Biochemist: The target is a bacterial single-stranded DNA-binding protein: MDLNKAYILGRLTADPQLRSTKAGQSVAVFSVATNRVWTDKENKKQEAVEFHNIVVWGRQAEVASKFLLKGQMVLIEGRIQTRSYDGKDGAKRYVTEIVAERVQFGPKAGGSGGSVPSEERTPASGSKAPEVEEIPTINIDDDIKEEDLPF

The starting nanobody is: EVQLVESGGGLVQPGGSLRLSCAASGFTIGGDYVIGWVRRAPGKGEELVARILPSLDLTYYADSVKGRFTISADISKNTAYLQMNSLRVEDTAVYYCARQRASTAYPDDFDIWGQGTLVTVSS

Predicted starting complex, target first:
């Protein structure tokens, strides 16, 4: 029995995009950024940020798109999928995605990052202590098929 | 019109420093966009050097430049920067500033590109 599982805990880089396939099935896509900090062999602190592309299907896609926001912490449990496509320069390109099986919401970030064309931001409003809430859990439904992916 | 304009390239000796600028127009870099620096050396393919999501101050660096290069952004000037320190001959390339959507930040999925600025590292 082979195993293909990935767990990603990080922050959304933007609000999810919700799309529909020709068969009418919902799919949501978003990226999650993770920050890794470690000490190398020379005892120097190192830091790396990685972007992970997440695909969510069906009802879970609709729920994720409704409730997940830019900067929010999220725990993704899913499987790794690598696909290829032809790049603009004619070279074959590869993308690695995580197809979510379970999505758990984390605390929202207090950012005012300008993703919304709106009124002027209030520079002083972010100093209050954040409230930490229990993470809601969204479980994936088995009625989603990979052959319905729009890409 | 959405544009990215690079500046700050030039000739520098090994061990030297340069700062590249990428001025954006037609969109706000503080929005839902990642700004990246991609380089092409003669006879080599593209290399994603660094990315920043300015709205969340998230940065990515290729292993080849970690500890030497720093990407940053000034949202009020709508400009991203690449500070390049401890330059090596292998850093010689045309450096492009590029934009991608933050919602699907695939490493080679940039929708807007600058014209490029040449960086030459040689004695």
């Amino acid at each position: 029995m082979d195993l293909n599982k990935a767990y990603i805990l990080g922050r959304l880089t933007a609000d999810p995009q919700l799309r529909s396939t020709k068969a009418g099935q919902s799919v949501a896509v978003f990226s999650v950024a993770t920050n890794r900090v470690w000490t190398d062999k020379e005892n120097k602190k190192q830091e790396a940020v990685e972007f992970h592309n997440i695909v969510v299907w069906g009802r879970q896609a609709e729920v994720a798109s409704k409730f997940l926001l830019k900067g929010q912490m999220v725990l993704i449990e899913g499987r790794i999928q690598t696909r290829s496509y032809d790049g603009k320069d004619g070279a074959k390109r590869y993308v690695t995605e995580i197809v979510a099986e379970r999505v758990q919401f984390g605390p929202k970030a207090g950012g005012s990052g300008g993703s919304v064309p709106s009124e002027e931001r209030t520079p002083a409003s972010g100093s209050k202590a954040p409230e930490v809430e229990e993470i809601p859990t969204i479980n994936i439904d088995d009625d989603i098929k990979e052959e319905d992916l729009p890409f | 019109e959405v544009q990215l304009v690079e500046s700050g390239g030039g000739l520098v000796q090994p061990g030297g420093s340069l700062r590249l600028s990428c001025a954006a127009s037609g969109f706000t870099i503080g929005g839902d966009y990642v700004i990246g620096w991609v380089r092409r050396a003669p006879g080599k393919g593209e290399e994603l050097v660094a990315r920043i999501l300015p709205s969340l101050d998230l940065t990515y660096y290729a292993d080849s430049v970690k500890g030497r290069f720093t990407i940053s952004a000034d949202i009020s000037k709508n400009t991203a920067y690449l500070q390049m320190n401890s330059l090596r001959v292998e850093d010689t390339a045309v450096y492009y500033c590029a934009r991608q959507r933050a919602s699907t930040a695939y490493p080679d999925d940039f929708d807007i590109w600058g014209q490029g600025t040449l960086v030459t590292v040689s004695s």

Structural biologist: The structures and the effect of each substitution are computed predictions, not measurements.

Biochemist: Numbering sequentially along each chain, the first round is Ser103Asn/Asp108Leu in the binder's CDR3. What happens?

Structural biologist: Ser103 hydrogen-bonds to target Gln17 and pairs backbones with target Ser31. Asp108 hydrogen-bonds to target Tyr85 and forms a salt bridge with target Arg93. The pair is predicted to improve binding greatly and is carried forward. Asn103 keeps the backbone pairing, rests against target Ala14 and hydrogen-bonds to the backbone of target Asp15, while Leu108 only grazes Arg93. Binder Leu58 also gains contact with target Val49 and Phe51, and binder Tyr60 with target Glu50. The nanobody may sit more snugly, but neither substitution can be credited alone.

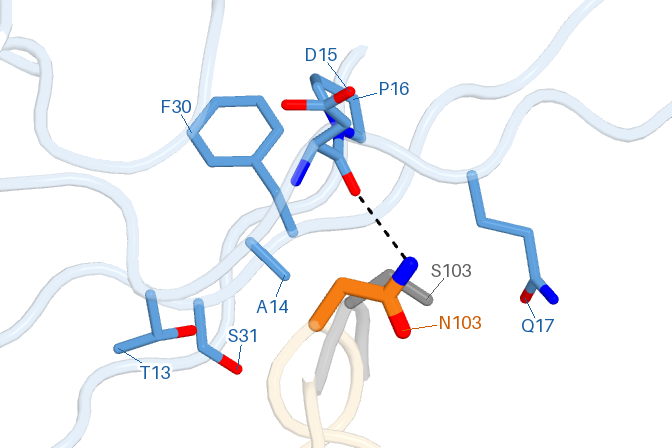
Ser103Asn, with the old side chain gray, the new one orange, and target residues including Ala14, Asp15, Gln17 and Ser31 blue. Throughout, dashed lines are the polar contacts of just the one model drawn; the text counts only contacts that most of the models share.

Biochemist: What about Leu58Gln in CDR2?

Structural biologist: Leu58 lies against target Ala33, Val49 and Phe51. Compared with the best design so far, glutamine is predicted to impair binding severely. No reliable pose emerges, but a polar amide probably suits this hydrophobic patch poorly.

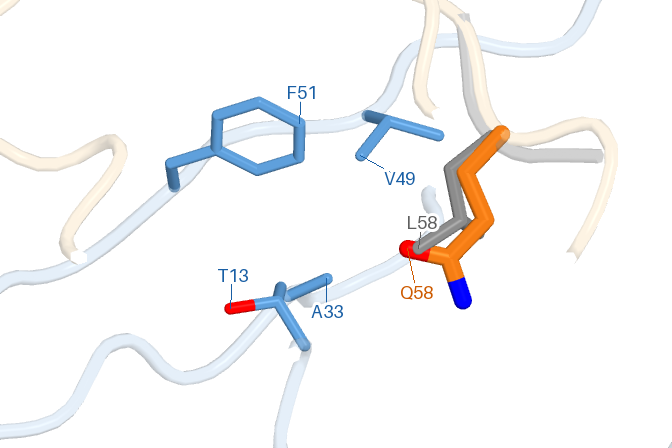
Leu58Gln laid onto the earlier design's pose, near target Ala33, Val49 and Phe51.

Biochemist: And Ser55Asp/Thr104Ile?

Structural biologist: Ser55 in CDR2 hydrogen-bonds to target Lys70, and Thr104 in CDR3 touches target Val29. Together the substitutions are predicted to impair binding sharply. The binder's placement becomes uncertain, so the contacts cannot tell us whether the added charge or the larger side chain is responsible.

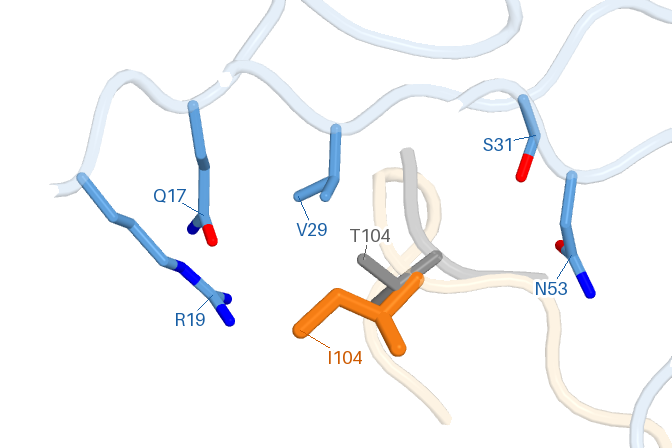
Thr104Ile beside target Gln17, Val29 and Ser31.

Biochemist: How does Gly30Glu/Arg101Pro fare?

Structural biologist: Neither Gly30 in CDR1 nor Arg101 in CDR3 touches the target consistently. This round is predicted to improve binding, and both substitutions stay. Glu30 just brushes target Lys70, and Pro101 makes no lasting contact. Binder Asp32 settles against Lys70, while binder Glu46 approaches the like-charged target Asp89. These contacts don't clearly explain the gain. Proline might stiffen CDR3, or glutamate might favor the lysine's positive charge.

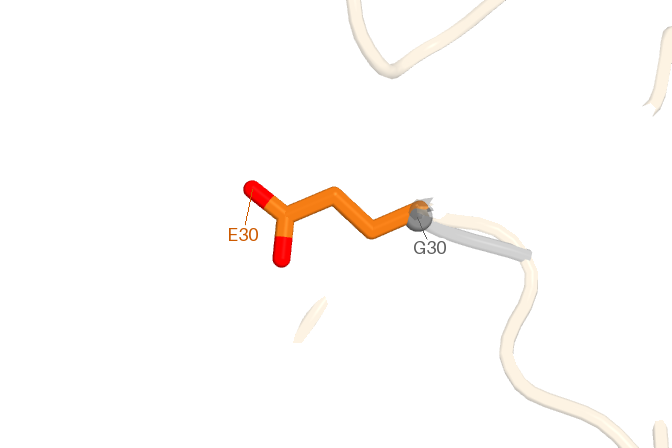
Gly30Glu, with no target residue close enough to be drawn.

Biochemist: What does Leu56Trp do?

Structural biologist: Leu56 in CDR2 nestles against target Thr13, Lys70 and Gly71. Tryptophan is predicted to impair binding greatly, so leucine remains. The indole keeps those neighbors and also reaches target Arg11 and Leu12. Wider contact doesn't explain a loss, though the bulky ring may fit awkwardly.

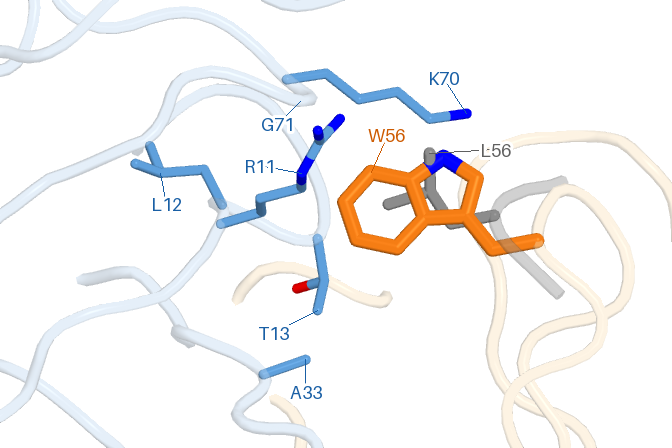
Leu56Trp among target Arg11, Leu12, Thr13, Lys70 and Gly71.

Biochemist: What comes of Asn103Tyr/Tyr106Gln in CDR3?

Structural biologist: Asn103 engages target Ala14, Asp15 and Ser31. Tyr106 lies against target Asn53, Val95 and Glu97, hydrogen-bonding to the glutamate. Predicted binding is badly impaired. Tyr103 keeps the backbone pairing but turns toward target Gln17 and Val29 and hydrogen-bonds to target Arg19, while Gln106 retains only Val95. Binder Thr104 loses Val29, and binder Ala105 loses its backbone hydrogen bond to Ser31. The loop seems to shift, and either substitution could be the cause.

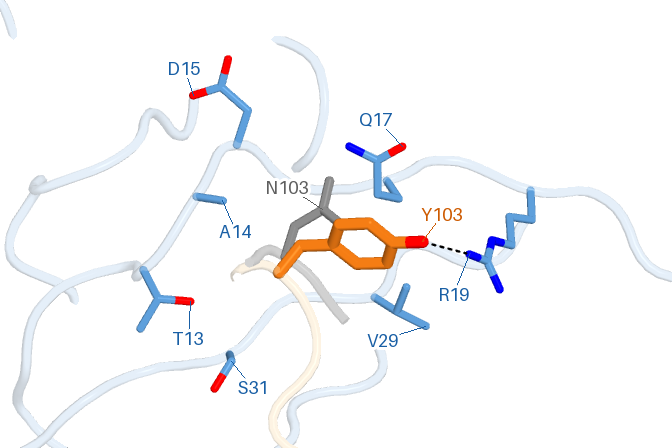
Asn103Tyr with target Ala14, Asp15, Gln17, Arg19, Val29 and Ser31.

Biochemist: And Leu53Tyr in CDR2?

Structural biologist: Leu53 leans on target Thr13. Tyrosine there is predicted to impair binding strongly. There is no dependable pose to inspect, but the longer, rigid side chain may not fit.

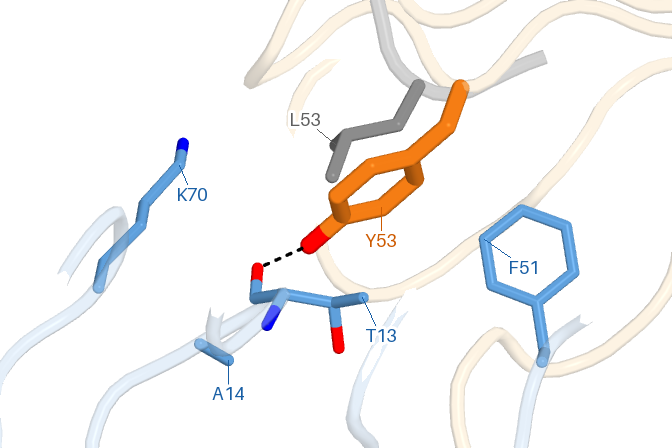
Leu53Tyr near target Thr13, Ala14, Phe51 and Lys70.

Biochemist: What happens with Arg51Asn/Leu58Tyr, in the same loop?

Structural biologist: Binder Arg51 and Leu58 both touch target Phe51, and Leu58 also meets target Ala33 and Val49. The prediction is a large impairment of binding, with no well-defined complex. Asparagine may be too short to reach the ring, or tyrosine too large for the patch.

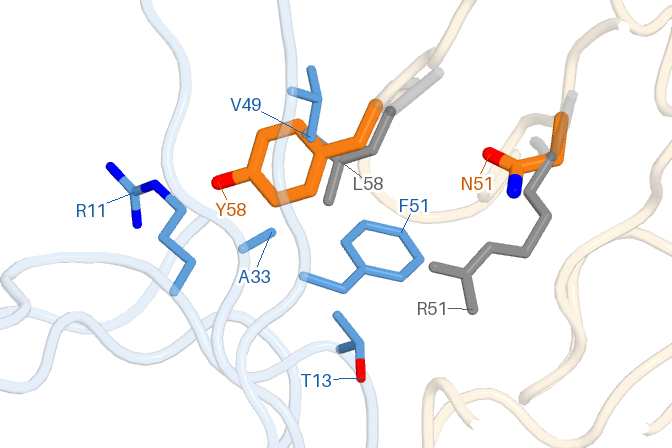
Arg51Asn/Leu58Tyr beside target Ala33, Val49 and Phe51.

Biochemist: How about Asn103Pro?

Structural biologist: Asn103 touches target Ala14 and hydrogen-bonds to the backbones of target Asp15 and Ser31. Proline is predicted to impair binding severely, and the pose is unresolved. It lacks both the side-chain amide and a backbone NH, and it restricts the chain's shape, so it probably cannot support that bonding.

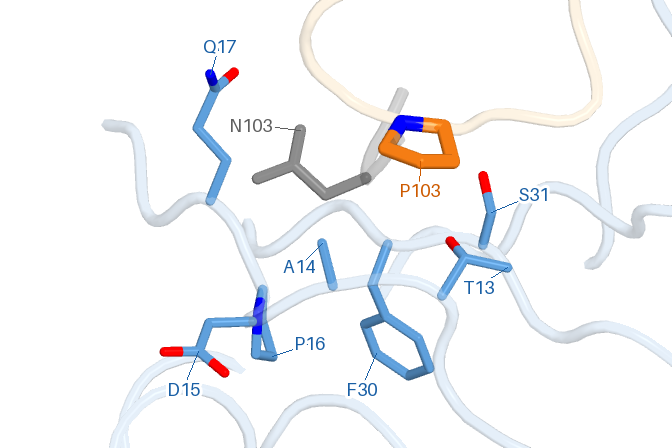
Asn103Pro laid onto the earlier design's pose, near target Ala14, Asp15 and Ser31.

Biochemist: What is the effect of Arg51Ile/Asp109Met?

Structural biologist: Binder Arg51 rests on target Phe51, while Asp109 in CDR3 only skims target Tyr85. Replacing both is predicted to impair binding greatly. No trustworthy placement results. Losing arginine's contact with the ring could matter, but so could the methionine.

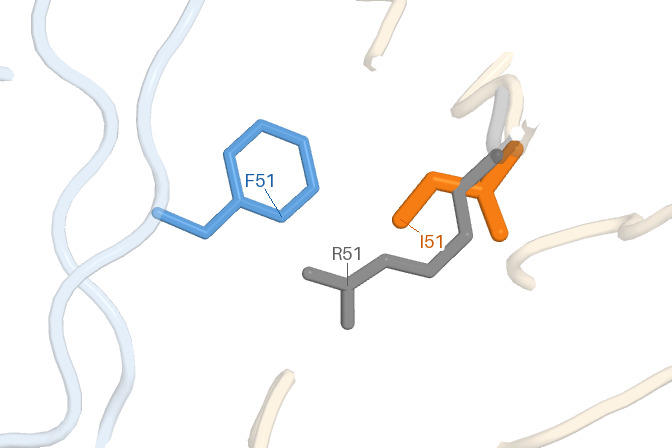
Binder substitution Arg51Ile next to target Phe51.

Biochemist: And Arg51Leu/Ala105Leu?

Structural biologist: Both old residues touch target Phe51, and the backbone of Ala105 in CDR3 hydrogen-bonds to target Ser31. Modelled binding is again heavily impaired, without a settled pose. Leu105 may crowd a place where the backbone must approach closely. Each Arg51 replacement has come with another substitution, so arginine's own importance is uncertain.

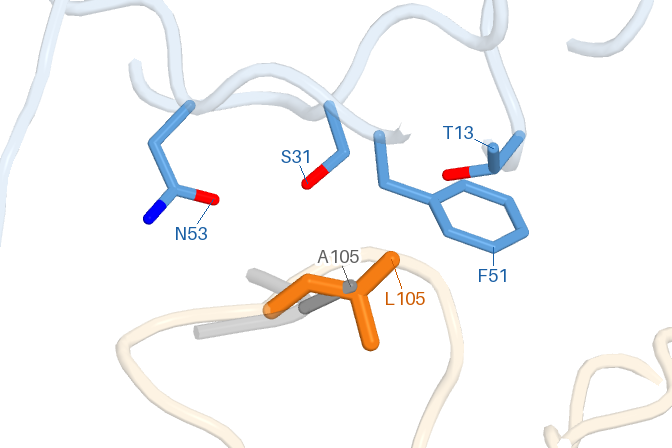
Ala105Leu among target Thr13, Ser31, Phe51 and Asn53.

Biochemist: What does Gly31Glu do in CDR1?

Structural biologist: Binder Gly31 has only glancing contact with target Lys70. Predicted binding is essentially unchanged, and the best design so far keeps glycine. Glu31 finds no steady partner, which probably explains the lack of effect.

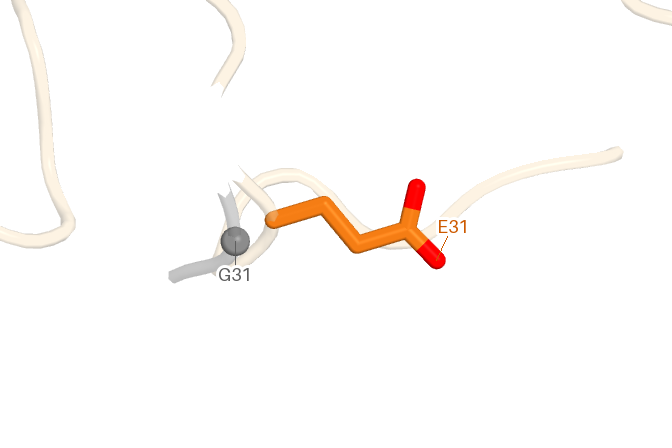
Gly31Glu, with no target residue near enough to show.

Biochemist: What about Tyr106Asn?

Structural biologist: Tyr106 covers target Asn53, Val95 and Glu97 and hydrogen-bonds to Glu97. On its own, this substitution is predicted to impair binding sharply. The new contacts cannot be assigned reliably, but a small amide probably lacks the ring's reach and surface, which also fits the contacts that glutamine loses here.

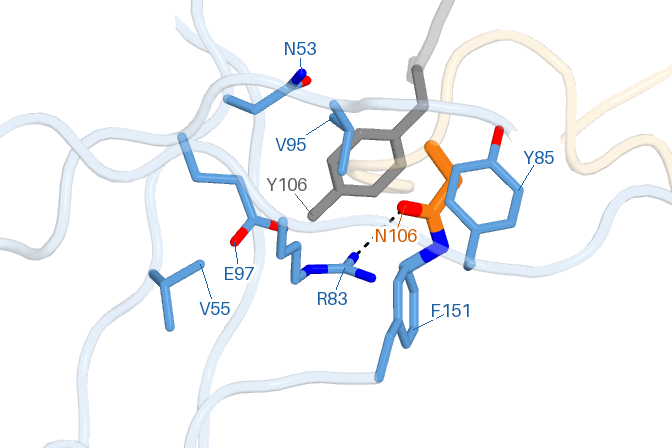
Tyr106Asn with target Asn53, Arg83, Val95 and Glu97.

Biochemist: How does Thr104Tyr turn out?

Structural biologist: Thr104 sits against target Val29. Tyrosine is predicted to impair binding greatly. It keeps Val29, reaches target Asn53 and hydrogen-bonds to target Glu97, while binder Tyr106 gains a hydrogen bond to target Arg83. However, the backbone of binder Ala105 trades target Ser31 for Asn53, and binder Glu46 moves away from target Asp89 and loses a salt bridge with target Arg93. Extra bulk may displace the loop, which would also fit the round containing Thr104Ile.

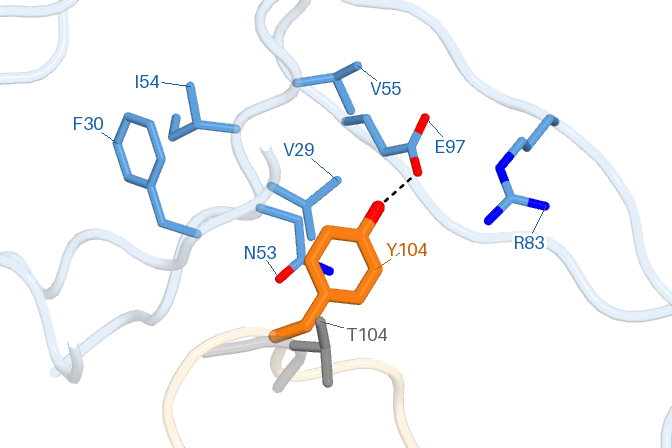
Thr104Tyr near target Val29, Asn53, Arg83 and Glu97.

Biochemist: And Val34Ile in CDR1?

Structural biologist: Val34 touches target Phe51. Isoleucine is predicted to improve binding and is kept. It still meets Phe51, and the backbone of binder Ala105 gains a hydrogen bond to target Asn53. The extra carbon may fill space beside the ring and help CDR3 settle.

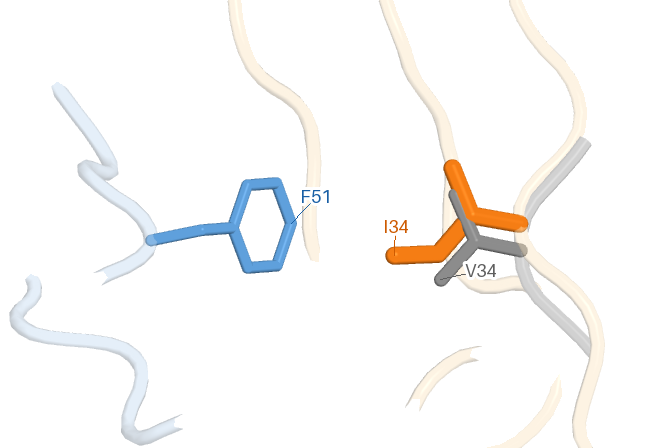
Val34Ile beside target Phe51.

Biochemist: Which design is best overall?

Structural biologist: The one carrying Gly30Glu/Val34Ile/Arg101Pro/Ser103Asn/Asp108Leu. Together these are predicted to improve binding greatly over the start, and the interface is modelled with confidence. Its sequence is: EVQLVESGGGLVQPGGSLRLSCAASGFTIEGDYIIGWVRRAPGKGEELVARILPSLDLTYYADSVKGRFTISADISKNTAYLQMNSLRVEDTAVYYCARQPANTAYPLDFDIWGQGTLVTVSS

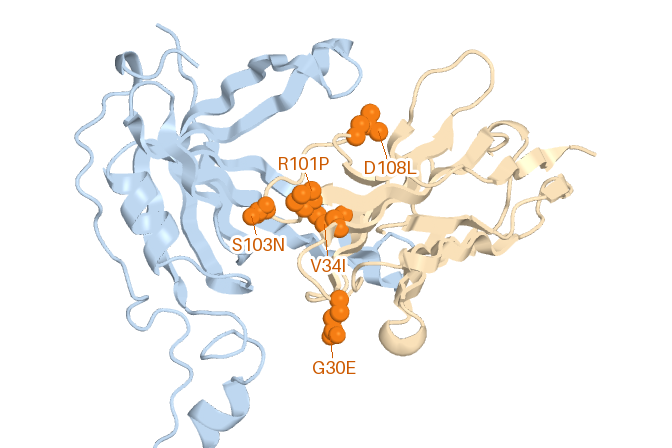
The final complex, with the target pale blue, the binder pale orange and side chains that differ from the start as orange spheres.

Biochemist: So what does this target want from a binder?

Structural biologist: The predictions favor close, largely hydrophobic packing around target Phe51, supplied by binder Ile34, Arg51, Leu58, Tyr60 and Ala105. Isoleucine is preferred to valine at 34, and leucine to glutamine at 58. Beside target Thr13, they favor leucines at binder positions 53 and 56. Target Lys70 takes a salt bridge from binder Asp32 and a hydrogen bond from binder Ser55.

In CDR3, they favor a loop whose backbone, from Ala102 to Ala105, hydrogen-bonds to target Thr13, Ser31 and Asn53. That loop has asparagine at 103 reaching the backbone of target Asp15, a compact threonine at 104 against target Val29, and tyrosine at 106 spanning target Asn53, Val95 and Glu97.

They disfavor the large aromatics tried at binder positions 53, 56 and 104, proline at 103, and amides in place of Leu58 or Tyr106. Replacing binder Arg51, Ser55 or Ala105 also looks risky, though that evidence comes only from paired substitutions.